# Redesigning an antibody against a Mor domain protein

Our target is a Mor transcription activator domain-containing protein from Campylobacterales. The site is largely helical, with loop segments, and mixes exposed hydrophobic side chains with many lysines and arginines.

Here is the target sequence: MAAVTNYDLFEELFNFIKNPDVEITDVIKEHGGSSLYIPSYKTTFRNDEICEEYKRRLGEKRLSKKLAKQYGLSEAQILLITKPLREPSLF

And here is our starting antibody Fv: VH: EVQLVQSGAEVKKPGESLKISCKGSGYNFIFFSIGWVRQMPGKGLEWMGIIMPGTSDIRYSPSFQGQVTISADKSITTAYLQWSSLKASDTAMYYCARGSESPDDDVLILWGQGTLVTVSS VL: DIVMTQTPLSSPVTLGQPASISCRSSQSLVDSDGDNYLSWLQQRPGQPPRLLIYEASNRLSGVPDRFSGSGAGTDFTLKISRVEAEDVGVYYCMQNFEDVDTFGGGTKVEIK

In silico complex, binder last:
């Protein structure tokens, strides 16, 4: 099981407050006393963009290194982000 | 498990055609390159060429350009090496090998068991 | 094509002693980021080749730490710090700098 990220916490809060029966006092009761930042669009959706570029540009020599430079990440991070594409598609 | 399994040994006469296979399993076939390497009896390794099955891009060594055909069938996760007219000098062990998790680098990490091709009159 | 020249052709070594294999390329294998596109492979008798080292010095997971790669540009070395019986075989360098890859001629390591 992967560690809980700030995005996971934000999504949990978002889904909770979407419920029309939830009032502000419920939000404070459930989530108060902690800190949370609202994630940036780039950080939140960057991995999807990287995976789409990887698929679209497949066959370019040293694509992983090119994507690392383009996104300001290490090549190891690019390989980790794109790893699900290379796994068998079964479940 | 991740593996490459090659077709069995072949004994052929000069002038005959041949297609040998390399089946990849345990991974998503289209995202990894497959290279072919020749080893003549008692000799070193020779890089023949490489295919990216996801794009069908193929690169050949100049020594093998026009001498063999490299191809792949994505639906059965299999790469092929093919001769239209074998020569006695084609007698060799032929290996397939898969690239790294970075399929764009041609680093040959995973190797098949080899297919011995013997061509004699 | 980039020509890869290995020396020596044969390296008989006493068990437990070091071995050193040289590989020289006809052109530089280093890119603008300083990465050297040179691999080392081992082929034990009767077996397919096996990758040991990539990008000149990066040991593949599961390869014993007695194997090390060094060098840059056109001159590369594979060292085995203490040769064991299982290290007998032929060692190849390979460049993947350009679109056409090439192997060195091989170096046979054997126990004397």
């Amino acid at each position: 099981m992967a560690a809980v990220t700030n995005y996971d916490l934000f999504e949990e809060l978002f889904n909770f407050i979407k419920n029309p029966d939830v009032e502000i006092t419920d939000v404070i009761k459930e989530h108060g006393g902690s800190s949370l930042y609202i994630p940036s669009y780039k950080t939140t959706f960057r991995n999807d963009e990287i995976c789409e570029e990887y698929k679209r540009r497949l066959g370019e020599k040293r694509l992983s290194k090119k994507l690392a430079k383009q996104y300001g990440l290490s090549e190891a991070q690019i390989l980790l982000i794109t790893k699900p594409l290379r796994e068998p598609s079964l479940f | 498990e991740v593996q490459l399994v090659q077709s069995g040994a072949e004994v052929k006469k000069p002038g005959e055609s041949l297609k040998i296979s390399c089946k990849g399993s345990g991974y998503n076939f289209i995202f990894f390159s497959i290279g072919w390497v020749r080893q003549m009896p008692g000799k070193g390794l020779e890089w023949m060429g490489i295919i990216m099955p996801g794009t069908s891009d193929i690169r050949y060594s100049p020594s093998f350009q026009g001498q063999v055909t490299i191809s792949a069938d994505k639906s059965i996760t299999t790469a092929y090496l093919q001769w239209s007219s074998l020569k006695a000098s084609d007698t060799a062990m032929y290996y397939c090998a898969r690239g790294s998790e970075s399929p764009d680098d041609d680093v040959l990490i995973l190797w098949g068991q080899g297919t011995l091709v013997t061509v004699s009159s | 094509d980039i020509v890869m020249t290995q020396t020596p052709l044969s390296s008989p070594v006493t068990l437990g002693q070091p071995a050193s294999i040289s590989c020289r390329s006809s052109q530089s294998l280093v890119d603008s980021d300083g990465d050297n596109y040179l691999s080392w492979l081992q082929q034990r008798p009767g077996q397919p080749p096996r990758l040991l080292i990539y990008e000149a010095s990066n040991r593949l997971s599961g390869v014993p730490d007695r194997f090390s790669g060094s060098g840059a540009g056109t001159d590369f070395t594979l060292k085995i710090s203490r040769v064991e019986a299982e290290d007998v075989g032929v060692y190849y360098c390979m460049q993947n700098f350009e679109d056409v890859d090439t192997f060195g001629g091989g170096t046979k390591v054997e126990i004397k």

Numbering runs sequentially along each chain. I call antibody residues heavy or light; the others belong to the target. Each round is compared with the baseline, the best design so far. Every structure, and every gain, loss or tie, is a computational estimate rather than a measurement.

## 1. Heavy F32→E/T55→V/D105→E

We begin with heavy F32→E/T55→V/D105→E, which ranks worse. In the baseline, heavy F32 rests against R86 and heavy T55 against L58, while heavy D105 has no lasting partner. The variant cannot be placed reliably, and we cannot single out a culprit.

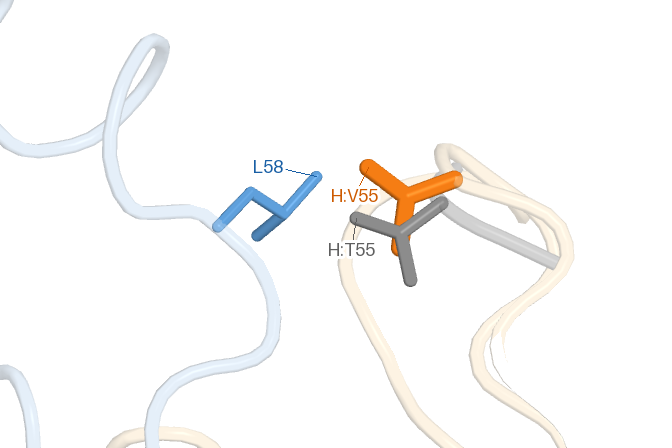
Heavy T55→V near L58, with the old side chain gray, the new one orange and the target blue. The close-ups each come from a single predicted structure, whose polar contacts are dashed; the description keeps to bonds found in a majority of the models.

## 2. Heavy E101→D

Heavy E101→D is predicted to be neutral, so we leave it. The shorter acid gives up a backbone hydrogen bond to R86 and only grazes L79 and R86, while heavy D104 stops packing against K61. Apparently those contacts are dispensable.

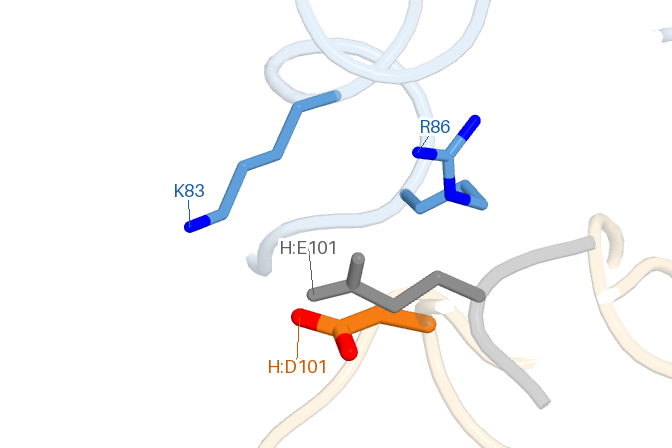
Heavy E101→D with target K83 and R86.

## 3. Heavy F32→D

Heavy F32→D is expected to reduce affinity. An acid beside R86 sounds attractive, but it replaces a ring that lies against that arginine, and no convincing binding mode emerges. Packing surface probably matters more here than opposite charge.

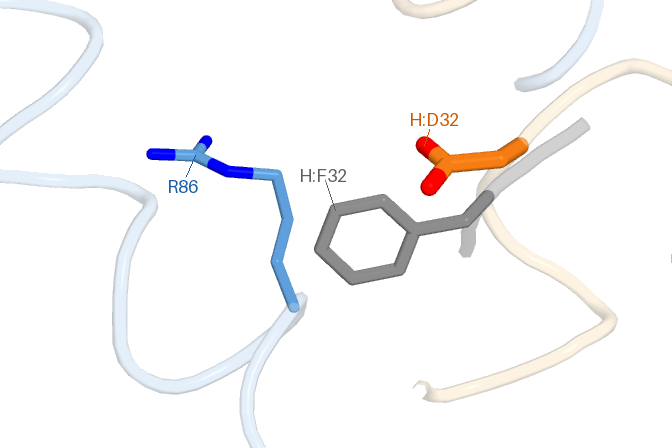
Heavy F32→D beside target R86.

## 4. Heavy F32→D/R59→D and light D35→E/F97→D

Heavy F32→D/R59→D with light D35→E/F97→D is predicted to be deleterious. Reversing heavy R59 could relieve repulsion from K61, but the ring against R86 disappears again. Light D35's salt bridge to K65 and light F97's backbone bond to R62 are also at stake, though the model is too uncertain to show their fate.

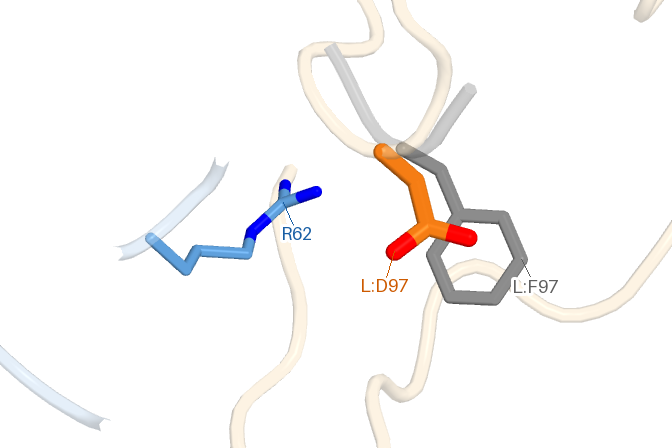
Light F97→D near target R62, with the variant laid onto the earlier pose.

## 5. Heavy D104→L

Heavy D104→L ranks better and becomes the baseline. This CDR-H3 aspartate nestles against K61, R62 and L63 and hydrogen-bonds to the backbone from R62 to S64. The leucine holds no consistent contact, so the contacts do not explain the gain.

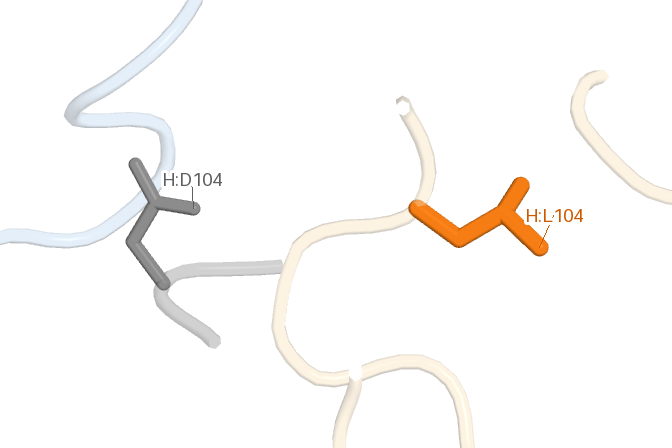
Heavy D104→L, with the old binder laid onto the new pose.

## 6. Heavy P103→N

Next door, heavy P103→N is predicted to be tolerated, and the baseline stays. Proline brushes E75 and L79; asparagine brushes R62. Trading one marginal contact for another plausibly matters little.

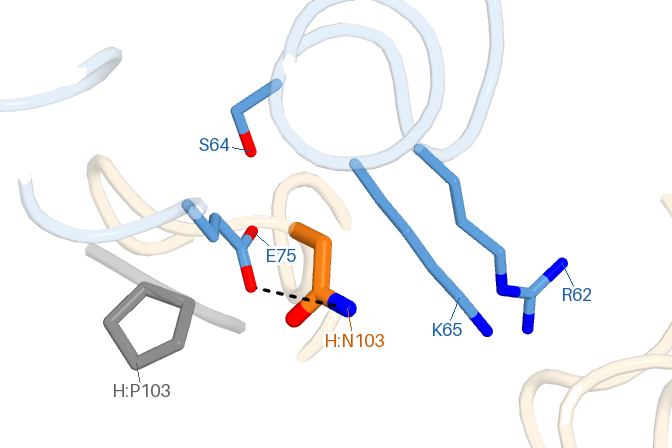
Heavy P103→N with target R62, S64, K65 and E75, the old binder laid onto the new pose.

## 7. Heavy S33→W/E101→D and light F97→L

Heavy S33→W/E101→D plus light F97→L is expected to enhance affinity, and we keep all three. The CDR-H1 tryptophan reaches G59, where serine has no stable contact. Heavy 101 eases away from R86, and light 97 retains its backbone bond to R62. Elsewhere, light D31 gains a salt bridge to R62 as light D33 loses one to K69.

Glycine leaves its backbone accessible to a flat ring, which makes tryptophan a plausible contributor, although no variant isolates it.

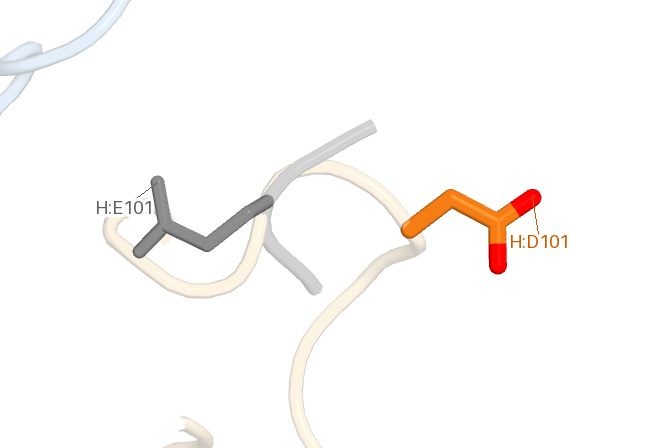
Heavy E101→D, with the old binder superimposed on the new pose.

## 8. Heavy F32→M/D105→N and light D35→S/D99→E

The prediction for heavy F32→M/D105→N with light D35→S/D99→E is damaging. Methionine still lies against R86, and heavy N105 removes a negative charge near E75 while skimming Y54. Light S35 cannot keep the salt bridge to K65, light 99 loses its faint touch on K61, and light Y37 gains a hydrogen bond to R62. The lost salt bridge may outweigh the gains.

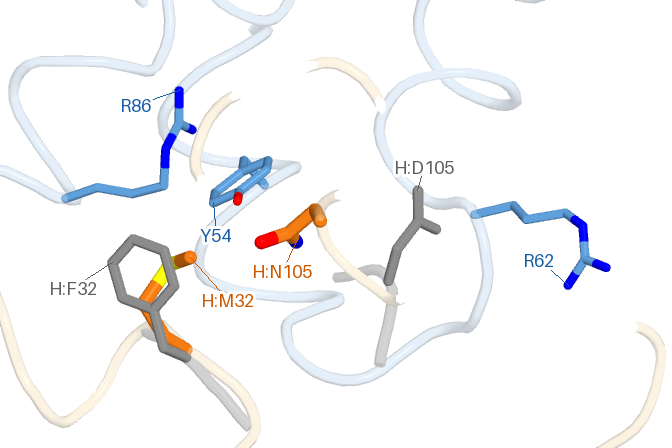
Heavy F32→M/D105→N with target Y54, R62 and R86.

## 9. Light E98→Q

Light E98→Q ranks about the same and is not adopted. Both residues bond to K61 through their backbone, which may be why the charge is expendable. Heavy D101 gains packing and a salt bridge to R86, without a net benefit.

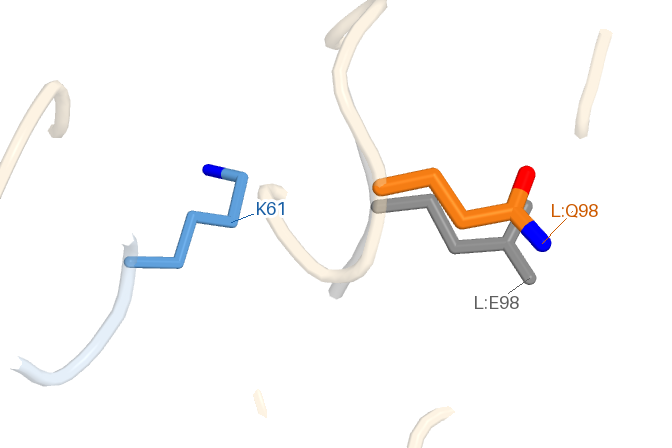
Light E98→Q beside target K61.

## 10. Heavy N28→P/F31→V/L104→V and light D33→L

Heavy N28→P/F31→V/L104→V with light D33→L ranks far worse. In the baseline, heavy N28 bonds to the backbone of L85 and R86, and heavy F31 covers Y54, K55, L58 and L85. Heavy L104 now sits against Y54 and L63, and light D33 pairs with K65.

The variant has no trustworthy placement. Proline lacks a backbone NH, the valines offer less surface and leucine has no charge, so several losses may add up.

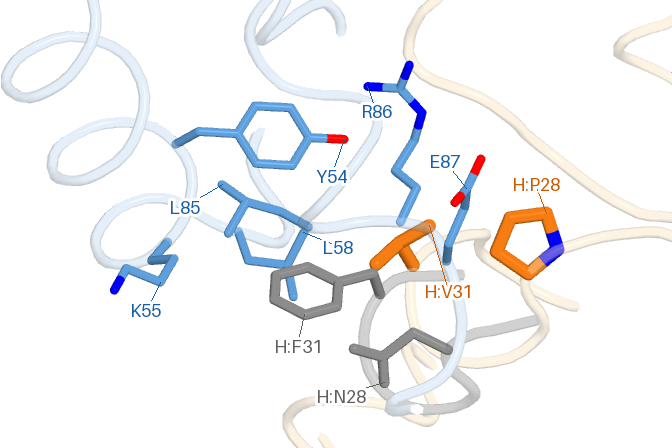
Heavy N28→P/F31→V with target Y54, K55, L58, L85, R86 and E87.

## 11. Heavy D105→W

Heavy D105→W is predicted to be deleterious. The aspartate sits near the like-charged E75, so you might expect its removal to help. Tryptophan finds no stable partner, however, and the contacts leave the decline unexplained.

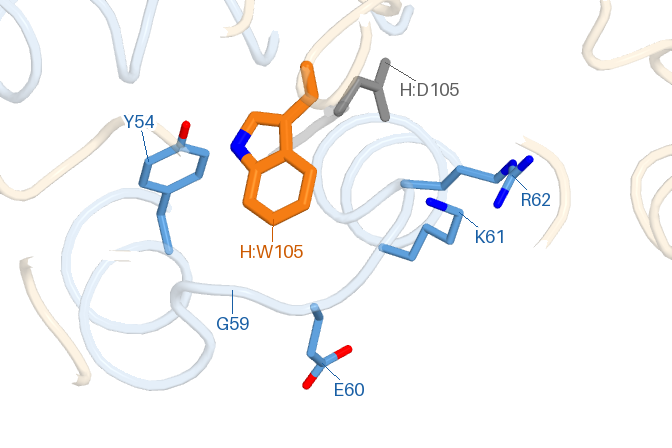
Heavy D105→W with target Y54 and G59 through R62.

## 12. Heavy T55→I/L104→D and light Y37→S/E98→D

We expect reduced affinity from heavy T55→I/L104→D with light Y37→S/E98→D. Isoleucine preserves contact with L58, but heavy 104 trades packing against Y54 and L63 for a glancing touch on R62. Light 37 loses both its packing against R62 and its hydrogen bond to K65, and light 98 its backbone bond to K61. Shrinking the leucine and tyrosine may account for part of the cost.

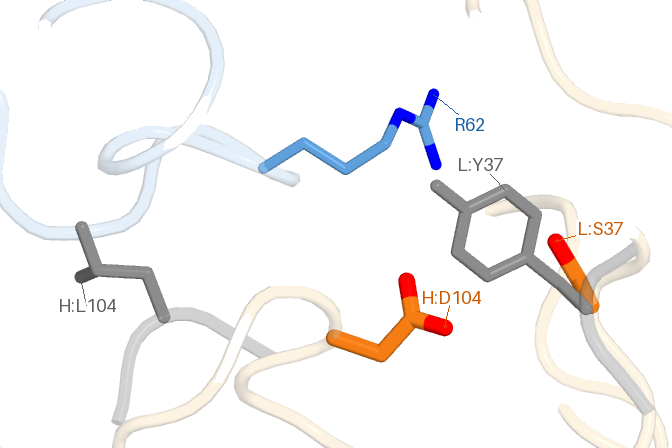
Heavy L104→D and light Y37→S near target R62, the old binder laid onto the new pose.

## 13. Heavy N28→D

Heavy N28→D alone is predicted to be severely damaging. Asparagine can donate a side-chain hydrogen bond to the L85 backbone, while also holding R86 through its main chain and packing. Aspartate has nearly the same shape but cannot donate that bond. The new geometry is uncertain, but a charge facing a backbone carbonyl is a likely problem.

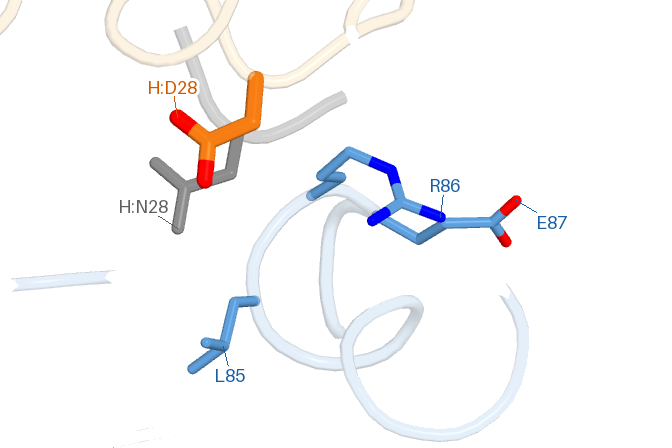
Heavy N28→D with target L85, R86 and E87.

## 14. Heavy T55→W/P103→Q and light D35→E

With heavy T55→W/P103→Q and light D35→E, the design ranks far worse. In the baseline, heavy T55 meets L58, heavy P103 now leans on Y54 and R86, and light D35 pairs with K65. All three replacements are larger, so crowding is possible, but we have no dependable complex to check.

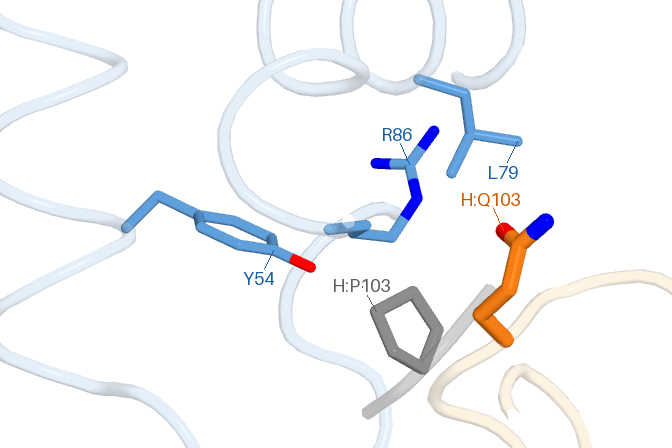
Heavy P103→Q with target Y54, L79 and R86.

## 15. Heavy M52→N

Heavy M52→N is expected to reduce affinity. This CDR-H2 methionine presses against L58, whereas asparagine only skims L58 and G59, probably because it is too short. A new hydrogen bond from light Y37 to R62 does not compensate.

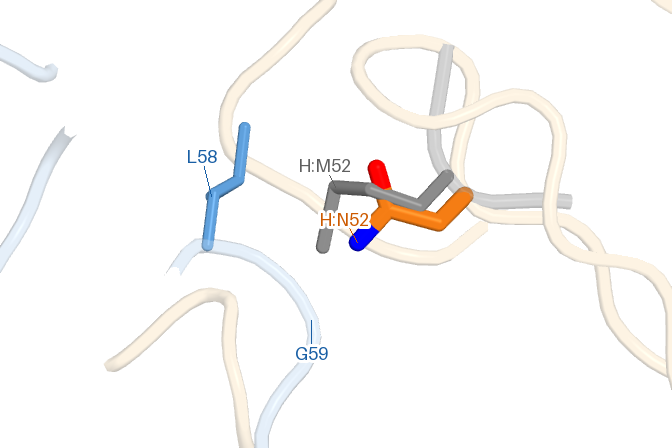
Heavy M52→N beside target L58 and G59.

## 16. Heavy M52→Q and light N96→D/D99→G/V100→L

Heavy M52→Q with light N96→D/D99→G/V100→L is predicted to be advantageous, giving a new baseline. Glutamine keeps the packing against L58, suggesting that reach matters there. In CDR-L3, light D96 adds a salt bridge to K61 while retaining its backbone bond to R62. Light G99 turns a faint contact with K61 into a backbone hydrogen bond, and light 100 remains unengaged.

Elsewhere, heavy W33 and heavy D101 gain bonds to the backbone of G59 and R62 respectively, while heavy D106 and light E98 lose theirs to K61. A better fit around this target loop may explain the gain, but credit belongs to the set.

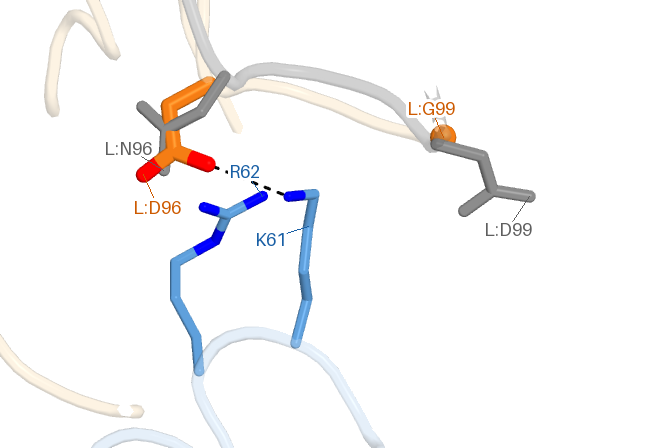
Light N96→D/D99→G with target K61 and R62.

## 17. Light E98→D

Light E98→D ranks worse. Glutamate only brushes K61 and R62, and aspartate actually gains a backbone bond to K61. Yet heavy W33 and heavy D101 lose their new hydrogen bonds, suggesting that a local gain disturbs the wider fit.

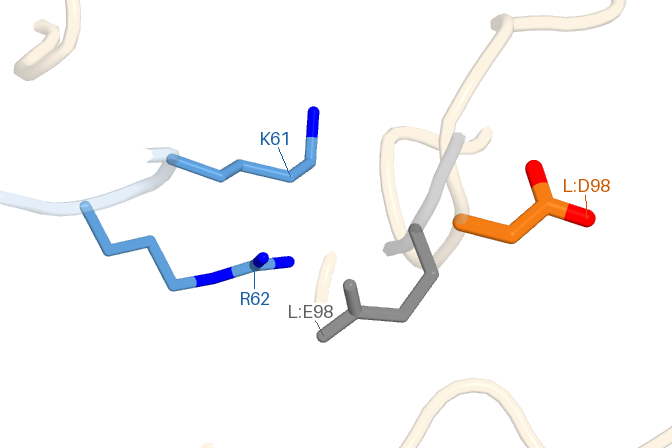
Light E98→D with target K61 and R62.

## 18. Heavy T55→I/G99→S/L108→H

Heavy T55→I/G99→S/L108→H is predicted to be neutral and is not kept. Isoleucine meets L58 as threonine does, and the other two positions have no persistent contact before or after. Heavy D101 lets go of R62 and heavy L104 of L79, with no evident net cost.

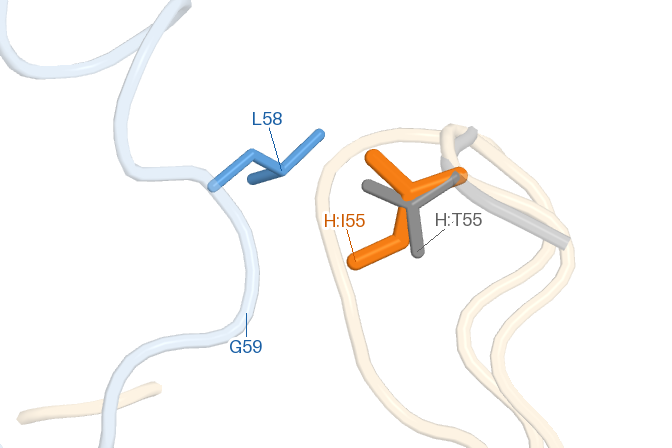
Heavy T55→I beside target L58 and G59.

## What this target wants

The best design comes from round 16. It carries heavy S33→W/M52→Q/E101→D/D104→L and light N96→D/F97→L/D99→G/V100→L, and ranks far better than the start, with moderate confidence in its predicted interface.

Here is its sequence: VH: EVQLVQSGAEVKKPGESLKISCKGSGYNFIFFWIGWVRQMPGKGLEWMGIIQPGTSDIRYSPSFQGQVTISADKSITTAYLQWSSLKASDTAMYYCARGSDSPLDDVLILWGQGTLVTVSS VL: DIVMTQTPLSSPVTLGQPASISCRSSQSLVDSDGDNYLSWLQQRPGQPPRLLIYEASNRLSGVPDRFSGSGAGTDFTLKISRVEAEDVGVYYCMQDLEGLDTFGGGTKVEIK

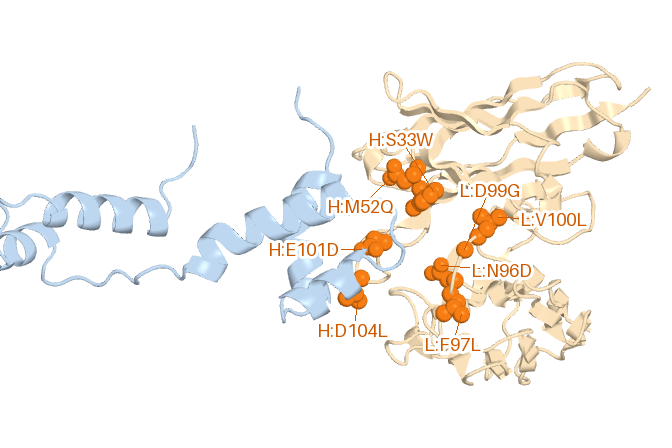
The final complex, with the target pale blue, the binder pale orange and changed side chains as orange spheres.

On the heavy chain, the predictions favor packing and backbone recognition. They keep heavy N28 as a donor to L85, aromatic heavy F31 over the patch around Y54 and L58, and heavy F32 against R86. Heavy W33 covers G59, and heavy 52 seems to need enough length to reach L58. In the final model, heavy D101 grips the backbone from R62 to S64, heavy L104 lies against E75 and L79, and heavy D105 pairs with R86.

On the light chain, the favored design meets positive charges with acids: light D31 for R62, light D33, D35 and E55 for K65, and light D96 and D101 for K61. Light Y37 adds a ring against R62.

The predictions argue against aspartate at heavy 28, 32 or 104 or at light 98, asparagine at heavy 52, and tryptophan at heavy 105. Even on this basic surface, they favor keeping a well-placed ring or hydrogen-bond donor over adding another acid.